# Designing a minibinder for a DUF7344 domain-containing protein from Halobacteria

Target sequence: MMENVTHEDEDNQLSNDVLFDVLSHERRRFALYCLKRYQTPISLVDLADEVARLEYDAETPLQVSGEDVKEIYLHLYHSHIPRMEEANLLKYSQENDTVYLKSDISDLKPGKFI

Starting binder sequence: NEIEEEIEELREEVEEELEEIEEHEDPVVRKEGKRRLKKVLRLIERLARSPNPEESLEAIKKLFKRAISLKEVMVEIRKERKRKKQ

Structure prediction before any mutation:
Amino acid sequence: MMENVTHEDEDNQLSNDVLFDVLSHERRRFALYCLKRYQTPISLVDLADEVARLEYDAETPLQVSGEDVKEIYLHLYHSHIPRMEEANLLKYSQENDTVYLKSDISDLKPGKFI
Amino acid sequence: NEIEEEIEELREEVEEELEEIEEHEDPVVRKEGKRRLKKVLRLIERLARSPNPEESLEAIKKLFKRAISLKEVMVEIRKERKRKKQ
């Protein structure tokens, strides 16, 4: 039997289980999609606007209520961004309230994770 | 007329909020809040030249309220962050 090259070497690469779990939530997939489109640091407020537009299939951000965007911002801040940062997909600057997609992730095709 | 008075009243409210945010201690709140409120002021200025201002006025009011709501949540979260570090 050939030995698995990735056997017991979890510290040096992303676990498929962890990545699958992170990408299982639609809001996190929308956030990642937005981050790939911009490729520069984006404010969490602007990210929430764009995620809200995508979730509601709206033509403009103003077609989504301010309360819905506020809820999305809070959910991103408290849950999704931390989980995606822990999985090494992005960096979040609390000092600037900005999100930065990691460059090695920007080269990956969405189909590789699903 | 009455719509012109509403527009000027809205402008005054936005300018008041902008003055207040300029004195906020958190630079991120100042930067993000100013950016959004200045956009609202620009739209109000264009509204005065619009042939159909009533529809645009309601959209601008929504944008203003959205800017205030997002500022408030940023302030709350960043205050919470400071409290945790103490």
């Amino acid at each position: 039997m050939m030995e698995n090259v990735t056997h017991e070497d979890e510290d040096n690469q992303l676990s498929n289980d962890v990545l699958f779990d992170v990408l299982s939530h639609e809001r996190r997939r929308f956030a990642l999609y937005c981050l790939k489109r911009y490729q520069t640091p984006i404010s969490l407020v602007d990210l929430a606007d764009e995620v809200a537009r995508l979730e509601y299939d709206a033509e403009t951000p103003l077609q989504v209520s301010g309360e819905d965007v506020k809820e999305i911002y809070l959910h991103l801040y408290h849950s999704h961004i931390p989980r995606m940062e822990e999985a090494n997909l992005l960096k979040y600057s609390q000092e600037n309230d900005t999100v930065y997609l990691k460059s090695d992730i920007s080269d990956l095709k969405p189909g590789k994770f699903i | 007329n009455e719509i012109e008075e509403e527009i000027e009243e809205l402008r005054e409210e936005v300018e008041e909020e902008l003055e207040e945010i300029e004195e906020h201690e958190d630079p991120v709140v100042r930067k993000e809040g100013k950016r959004r409120l200045k956009k609202v002021l620009r739209l109000i200025e264009r509204l005065a030249r619009s042939p159909n201002p009533e529809e645009s006025l309601e959209a601008i009011k929504k944008l203003f309220k959205r800017a205030i709501s997002l500022k408030e949540v940023m302030v709350e979260i960043r205050k919470e962050r400071k409290r945790k570090k103490q």

All structures here were computed, and every effect on binding is a prediction drawn from those models rather than a measurement.

## The contacts around target Val45 and Tyr77

Step 1 introduced E32K and M74F into the starting design, the first incumbent, and predicted binding was sharply reduced. Binder Glu32 had grazed target Ser43, while binder Met74 had rested against target Val45. The variant had no reliable pose, so the new contacts could not be read and neither mutation could be singled out.

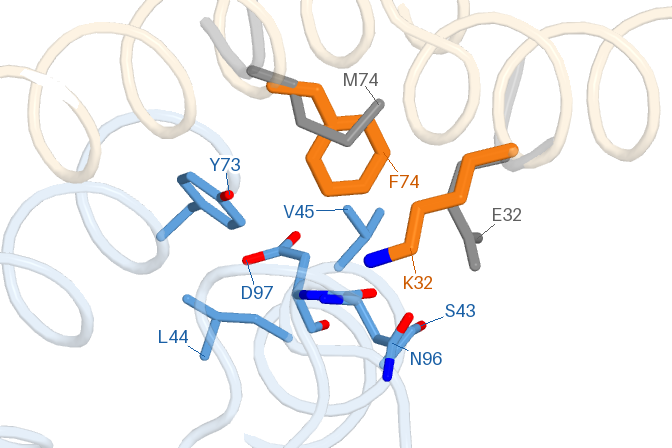
E32K and M74F, laid onto the earlier design's pose near target Ser43, Val45 and Tyr73, with old side chains gray, new ones orange and target residues blue. In every panel, a dashed line is a polar contact in that particular model; the text follows the consensus of the predictions, so the two can differ.

Step 2 tried I77F, and the modelled interface deteriorated severely. Ile77, on the binder's third helix, had packed against target Tyr73, Leu74 and Tyr77. With phenylalanine, the binder could not be placed confidently, perhaps because a rigid ring needed more room than this hydrophobic patch offered.

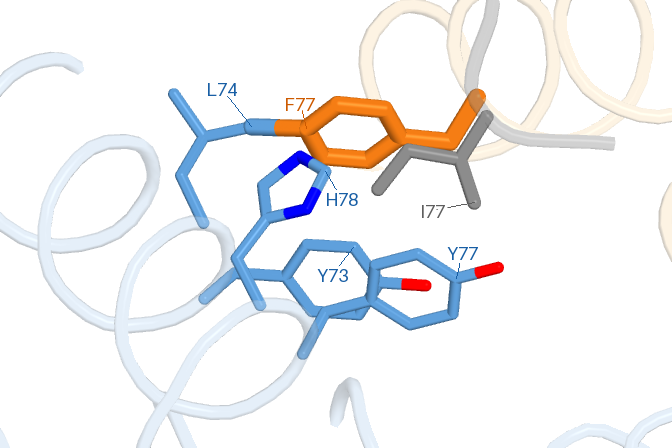
I77F beside target Tyr73, Leu74, Tyr77 and His78.

In step 3, I77V was predicted to boost binding. Valine kept the contact with target Tyr77 but gave up those with Tyr73 and Leu74 in this model, so extra packing did not explain the gain. Being one carbon smaller, it may have let the helix sit more comfortably. This variant became the incumbent.

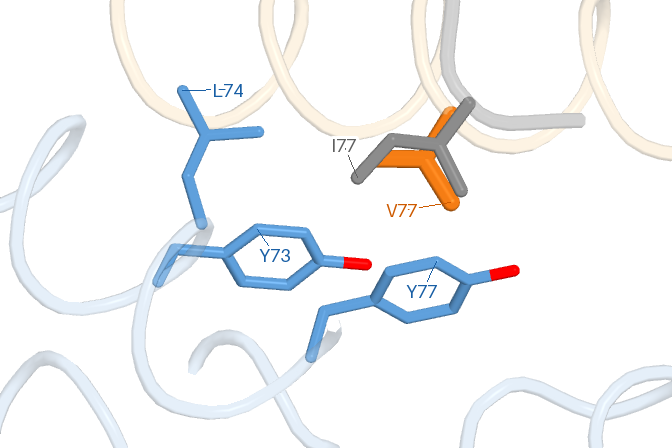
I77V with target Tyr73, Leu74 and Tyr77.

## Along the binder's third helix

Step 4 combined A59I, R78E and E80R, with a strongly negative predicted effect. Binder Arg78 had hydrogen-bonded to the backbone of target Gln94 and Glu95, whereas binder Ala59 and Glu80 had only brushed target Leu62 and His78, respectively. No dependable pose emerged. Glutamate cannot donate hydrogen bonds to backbone carbonyls as arginine does, which made R78E a plausible but unproven cause.

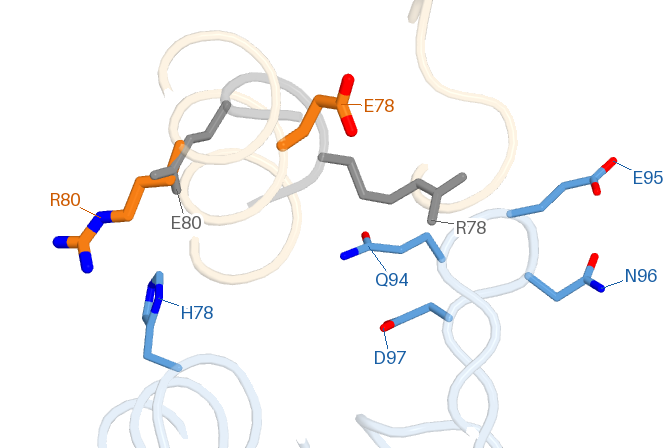
R78E and E80R near target His78, Gln94 and Glu95.

Step 5 brought in E58K, K62H and S69A, and predicted binding improved. Binder Lys58 packed against target Leu62, where glutamate had made no lasting contact. Binder His62, replacing a lysine that hardly reached the target, hydrogen-bonded to the backbone of target Pro61 and Val64 and lay against Pro61, Leu62 and Ser65. Binder Ala69 sat on target Gly66 as serine had.

Elsewhere, binder Arg66 lost contact with target Val69, and binder Arg81 lost a hydrogen bond to the backbone of target Gln94. A closer grip on the loop around target Val64 may have outweighed these losses, though no mutation was tested alone. All three passed into the new incumbent.

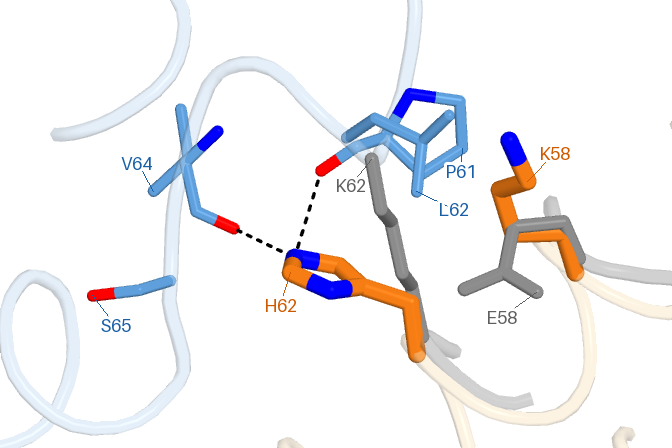
K62H and E58K beside target Pro61, Leu62, Val64 and Ser65.

Step 6 made A59H, R66M and A69M, which were predicted to impair binding greatly. Binder Arg66 had formed a salt bridge with target Asp49, hydrogen-bonded to the backbone of Pro61 and packed along Val64, Ser65 and Gly66. Methionine there made only glancing contacts. Binder His59 now packed on target Leu62, and binder Met69 extended from target Gly66 to Glu67, but these additions apparently could not offset the lost polar interactions or possible crowding at position 69.

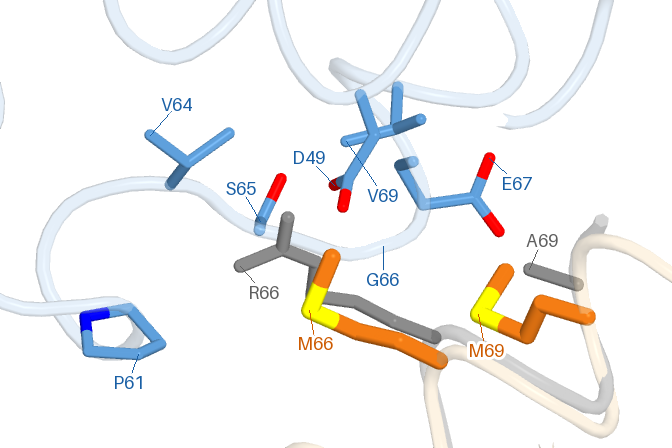
R66M and A69M with target Asp49, Pro61, Gly66 and Glu67.

With R36Y, R66L and E80L in step 7, the modelled interface deteriorated badly. Binder Arg36 had formed salt bridges with target Asp46 and Asp49, binder Arg66 had shared Asp49, and binder Glu80 had been peripheral. The variant's placement was too uncertain to interpret. Removing both arginines may have left target Asp49 without a good partner.

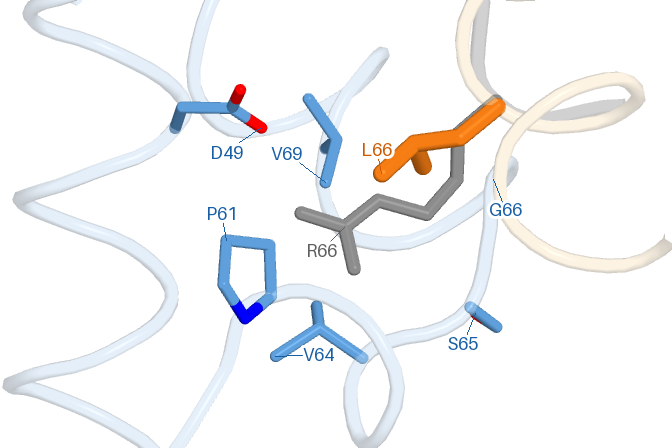
R66L near target Asp49, Pro61, Val64 and Val69.

## The target helix from Gly66 to Tyr77

Step 8 introduced V28D, A69E and V73E, and predicted binding fell steeply. Binder Val28 had leaned on target Asn96, binder Ala69 on target Gly66, and binder Val73 on target Lys70, Tyr73 and Leu74. The model gave no trustworthy arrangement for the variant. Burying a carboxylate means stripping away its water, a likely cost when small nonpolar contacts become acidic.

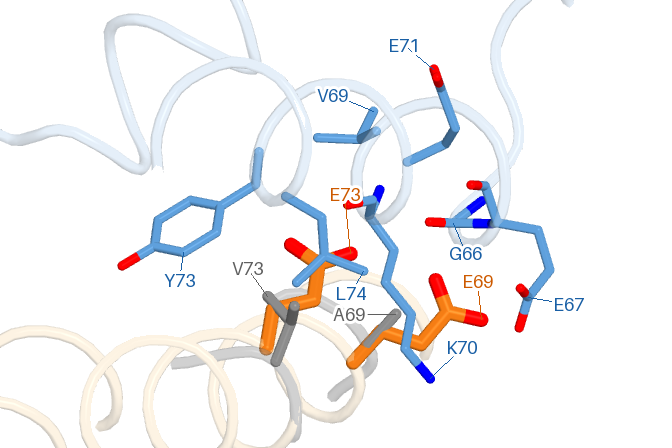
V73E and A69E, laid onto the earlier design's pose near target Gly66, Lys70, Tyr73 and Leu74.

Step 9 paired R66L with L70H, and the predicted effect was negative. Binder Leu66 only skimmed the target, lacking arginine's salt bridge and backbone hydrogen bond. Binder His70 kept leucine's contact with target Val45 and gained a hydrogen bond to Asp49, but lost the packing on Val69 and Tyr73. A salt bridge also appeared between binder Glu72 and target Lys70. The new polar contacts seemed a poor trade for those surrendered.

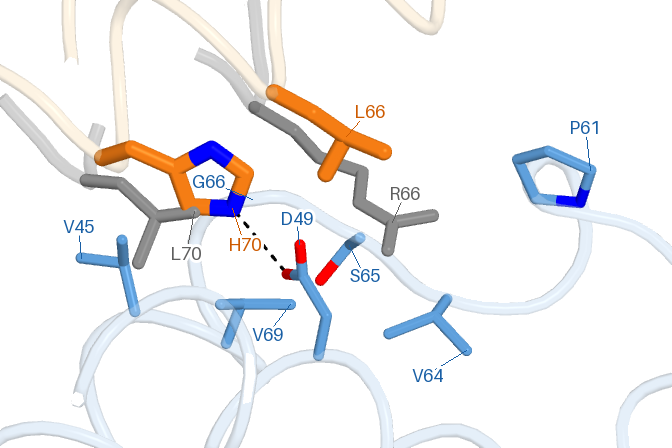
R66L and L70H with target Val45, Asp49, Val64 and Val69.

In step 10, V73F alone was predicted to diminish binding drastically. Binder Val73 had nestled among target Lys70, Tyr73 and Leu74, and phenylalanine left the complex without a convincing pose. As at binder position 77, the ring was probably too large for the space between the helices.

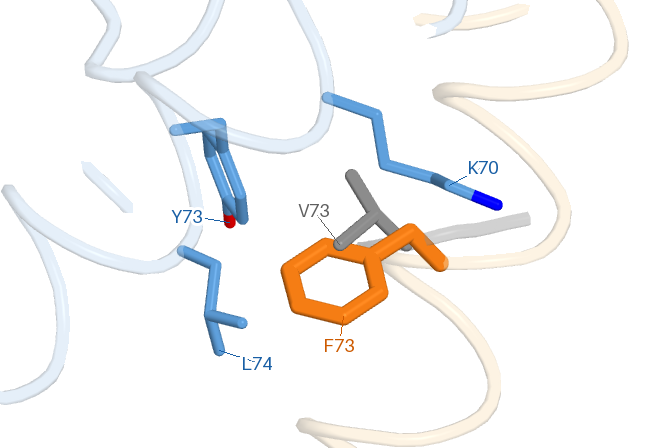
V73F beside target Lys70, Tyr73 and Leu74.

Step 11 tested V77A, which reduced predicted binding. In the incumbent, binder Val77 touched both Tyr73 and Tyr77 of the target, while alanine reached only Tyr77. Binder Met74 picked up contact with target Tyr73, but binder Arg81 stopped packing on target Gln94. Together with steps 2 and 3, this suggested a narrow size preference: alanine too small, isoleucine somewhat large and phenylalanine much too large.

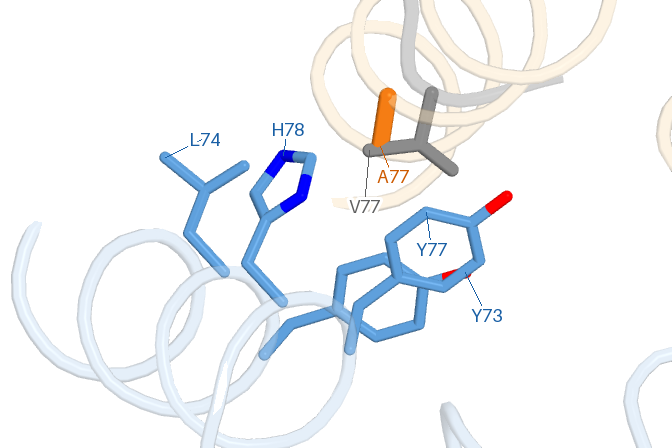
V77A near target Tyr73, Leu74, Tyr77 and His78.

Step 12 combined A69L and L70F, and the predicted effect was heavily negative. Both larger side chains touched more of the target: binder Leu69 added Lys70, and binder Phe70 added Ala48 and Asp49. Other contacts shifted, with binder Val28 reaching target Glu95, binder Leu63 meeting target Leu62, and binder Arg66 bonding to the backbone of target Val64.

However, binder Lys58 left target Leu62, and binder His62 lost its packing and hydrogen bond with target Pro61. Bulk in the middle of the helix may have displaced these neighbours, showing how a locally fuller interface can fit worse overall.

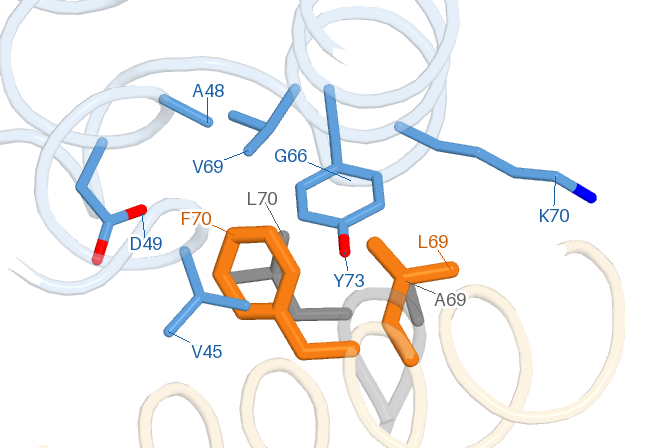
L70F and A69L with target Val45, Ala48, Asp49, Gly66 and Lys70.

## The binder's second helix and target Asp46

Step 13 took E32K on its own, and predicted binding was reduced. Binder Glu32 had packed on target Val45 in the incumbent, whereas lysine lay against Ser43 and hydrogen-bonded to Thr98. Binder Leu70 and Met74 gained contacts with target Asp49 and Asp97, respectively, and binder Arg66 lost target Gly66. These exchanges offered no clear explanation. The milder loss than in step 1 suggested that M74F had added harm there, although the backgrounds differed.

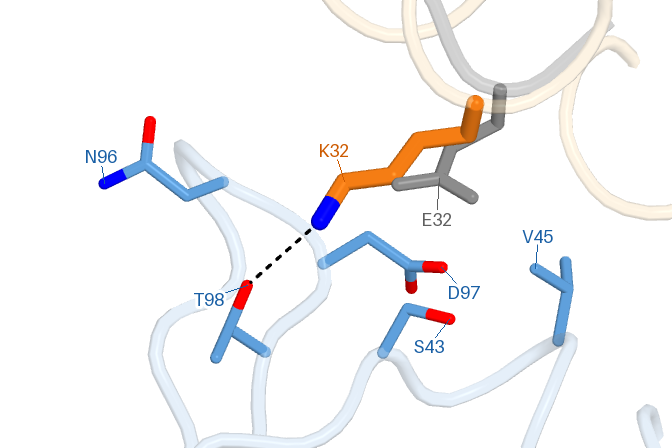
E32K near target Ser43, Val45 and Thr98.

Step 14 tried R36W, leaving predicted binding essentially unchanged. In place of arginine's salt bridges, binder Trp36 hydrogen-bonded to target Asp46 and packed on Asp49. Binder Arg66 traded packing on target Ser65 for contact with Val69 and a backbone hydrogen bond to Val64, and binder Glu72 paired with target Lys70. Positive charge at position 36 thus appeared dispensable, at least with binder Arg35 and Arg66 still present. The incumbent kept Arg36.

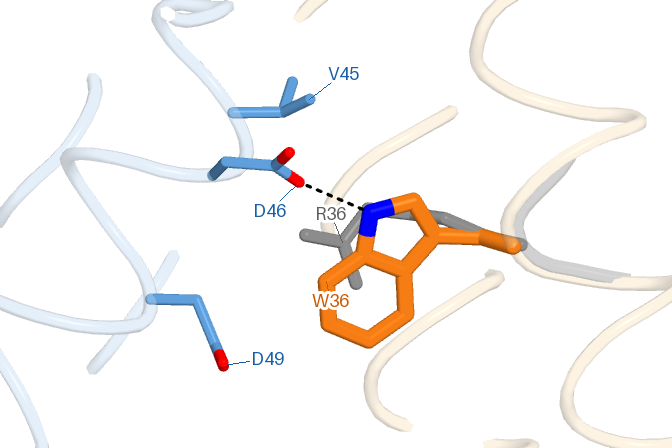
R36W beside target Val45, Asp46 and Asp49.

## Between target Val45, Asp49 and the Gln94 loop

After L70M, R78I and E80A in step 15, the modelled interface deteriorated. Binder Met70 matched leucine's contacts with target Val45, Val69 and Tyr73. Binder Ile78 and Ala80 had no persistent partners, so arginine's hydrogen bond to the backbone of target Gln94 was gone, as was glutamate's faint contact with His78. Binder Arg81 took up bonding to that backbone and also engaged target Tyr77 and Tyr92. Losing Arg78 was a plausible cost, as in step 4, but again it was not isolated.

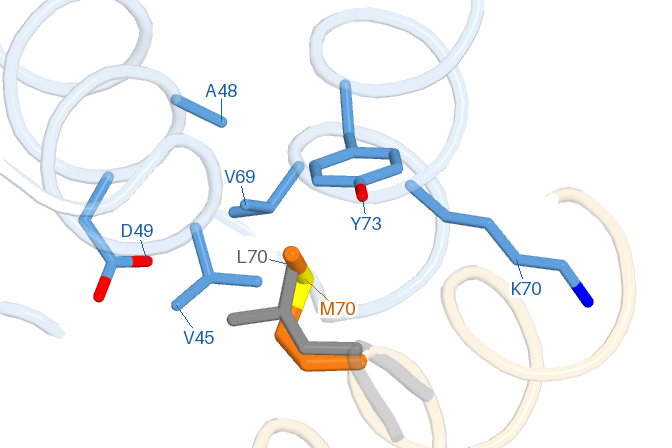
L70M with target Val45, Val69 and Tyr73.

Step 16 made R35K, M74H and V77A, and predicted binding dropped greatly. Binder Arg35 had hydrogen-bonded to target Ser43 and formed a salt bridge with Asp46. Binder Met74 had lightly touched target Val45, Tyr73 and Asp97, next to binder Val77 on the target's tyrosines. No reliable pose remained. Since V77A alone had cost less, the other mutations probably contributed, perhaps through lysine's more limited hydrogen bonding or histidine's polarity.

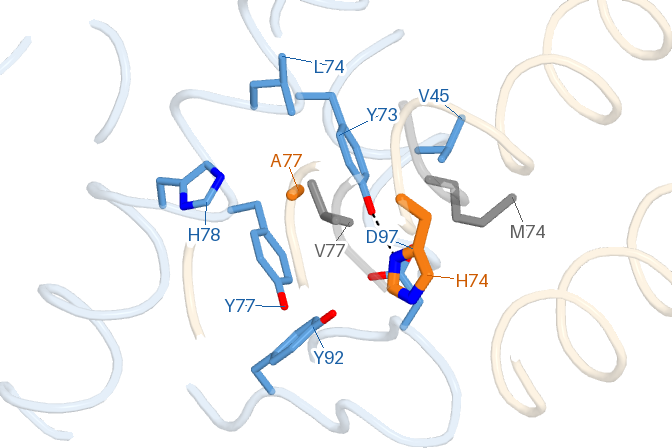
V77A and M74H near target Val45, Tyr73, Tyr77 and Asp97.

Step 17 paired K31R with R66Y and was predicted to improve binding. Binder Arg31 hydrogen-bonded to the backbone of target Asn96, where lysine had found no stable partner. Binder Tyr66 replaced arginine's salt bridge to target Asp49 with a hydrogen bond and packed against Asp49, Val64, Ser65 and Val69, giving up the contacts with Pro61 and Gly66. Binder Glu72 paired with target Lys70, while binder Lys58 left target Leu62.

Unlike methionine or leucine, tyrosine offered both a broad packing surface and a donor for the aspartate, which may explain its fit. The gain belonged to the pair, however, and both mutations entered the incumbent.

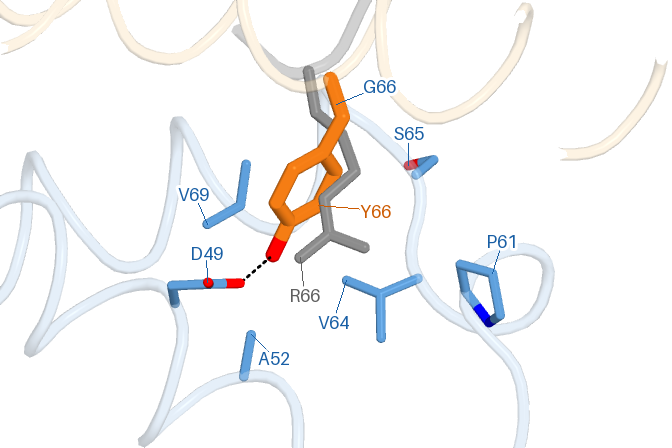
R66Y with target Asp49, Val64, Ser65 and Val69.

## What this target wants from a binder

The best design carried K31R, E58K, K62H, R66Y, S69A and I77V. Its interface was modelled with confidence, and its predicted binding was far better than that of the start.

Final binder sequence: NEIEEEIEELREEVEEELEEIEEHEDPVVRREGKRRLKKVLRLIERLARSPNPEESLKAIKHLFKYAIALKEVMVEVRKERKRKKQ

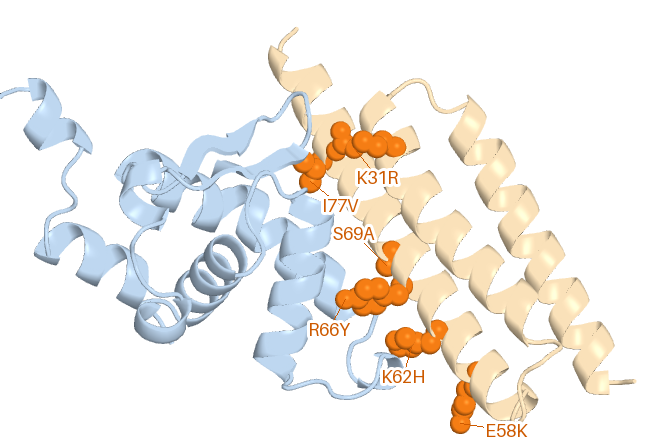
The whole final complex, with the target pale blue, the binder pale orange and side chains that differ from the start shown as orange spheres.

The predictions favored a compact nonpolar core on the binder's third helix: Ala69 against target Gly66, Leu70 against Val45 and Val69, and valines at 73 and 77 against the patch formed by Tyr73, Leu74 and Tyr77. Size was tested most directly at binder position 77, where valine did best.

Around this core, they favored hydrogen-bond donors. The target's Asp46 and Asp49 were served by binder Arg35, Arg36 and Tyr66, with tryptophan tolerated at 36. Binder His62 held the target backbone at Pro61 and Val64, while binder Arg31, Arg78 and Arg81 held the loop from Gln94 to Asn96. Most of these preferences came from combined mutations and were less certain.

The clearest things to avoid were phenylalanine at binder position 73 or 77, alanine at 77 and lysine at 32. More tentatively, the predictions argued against bulk at 69 and 70, acids in the core, purely nonpolar side chains at 66, and removing Arg78.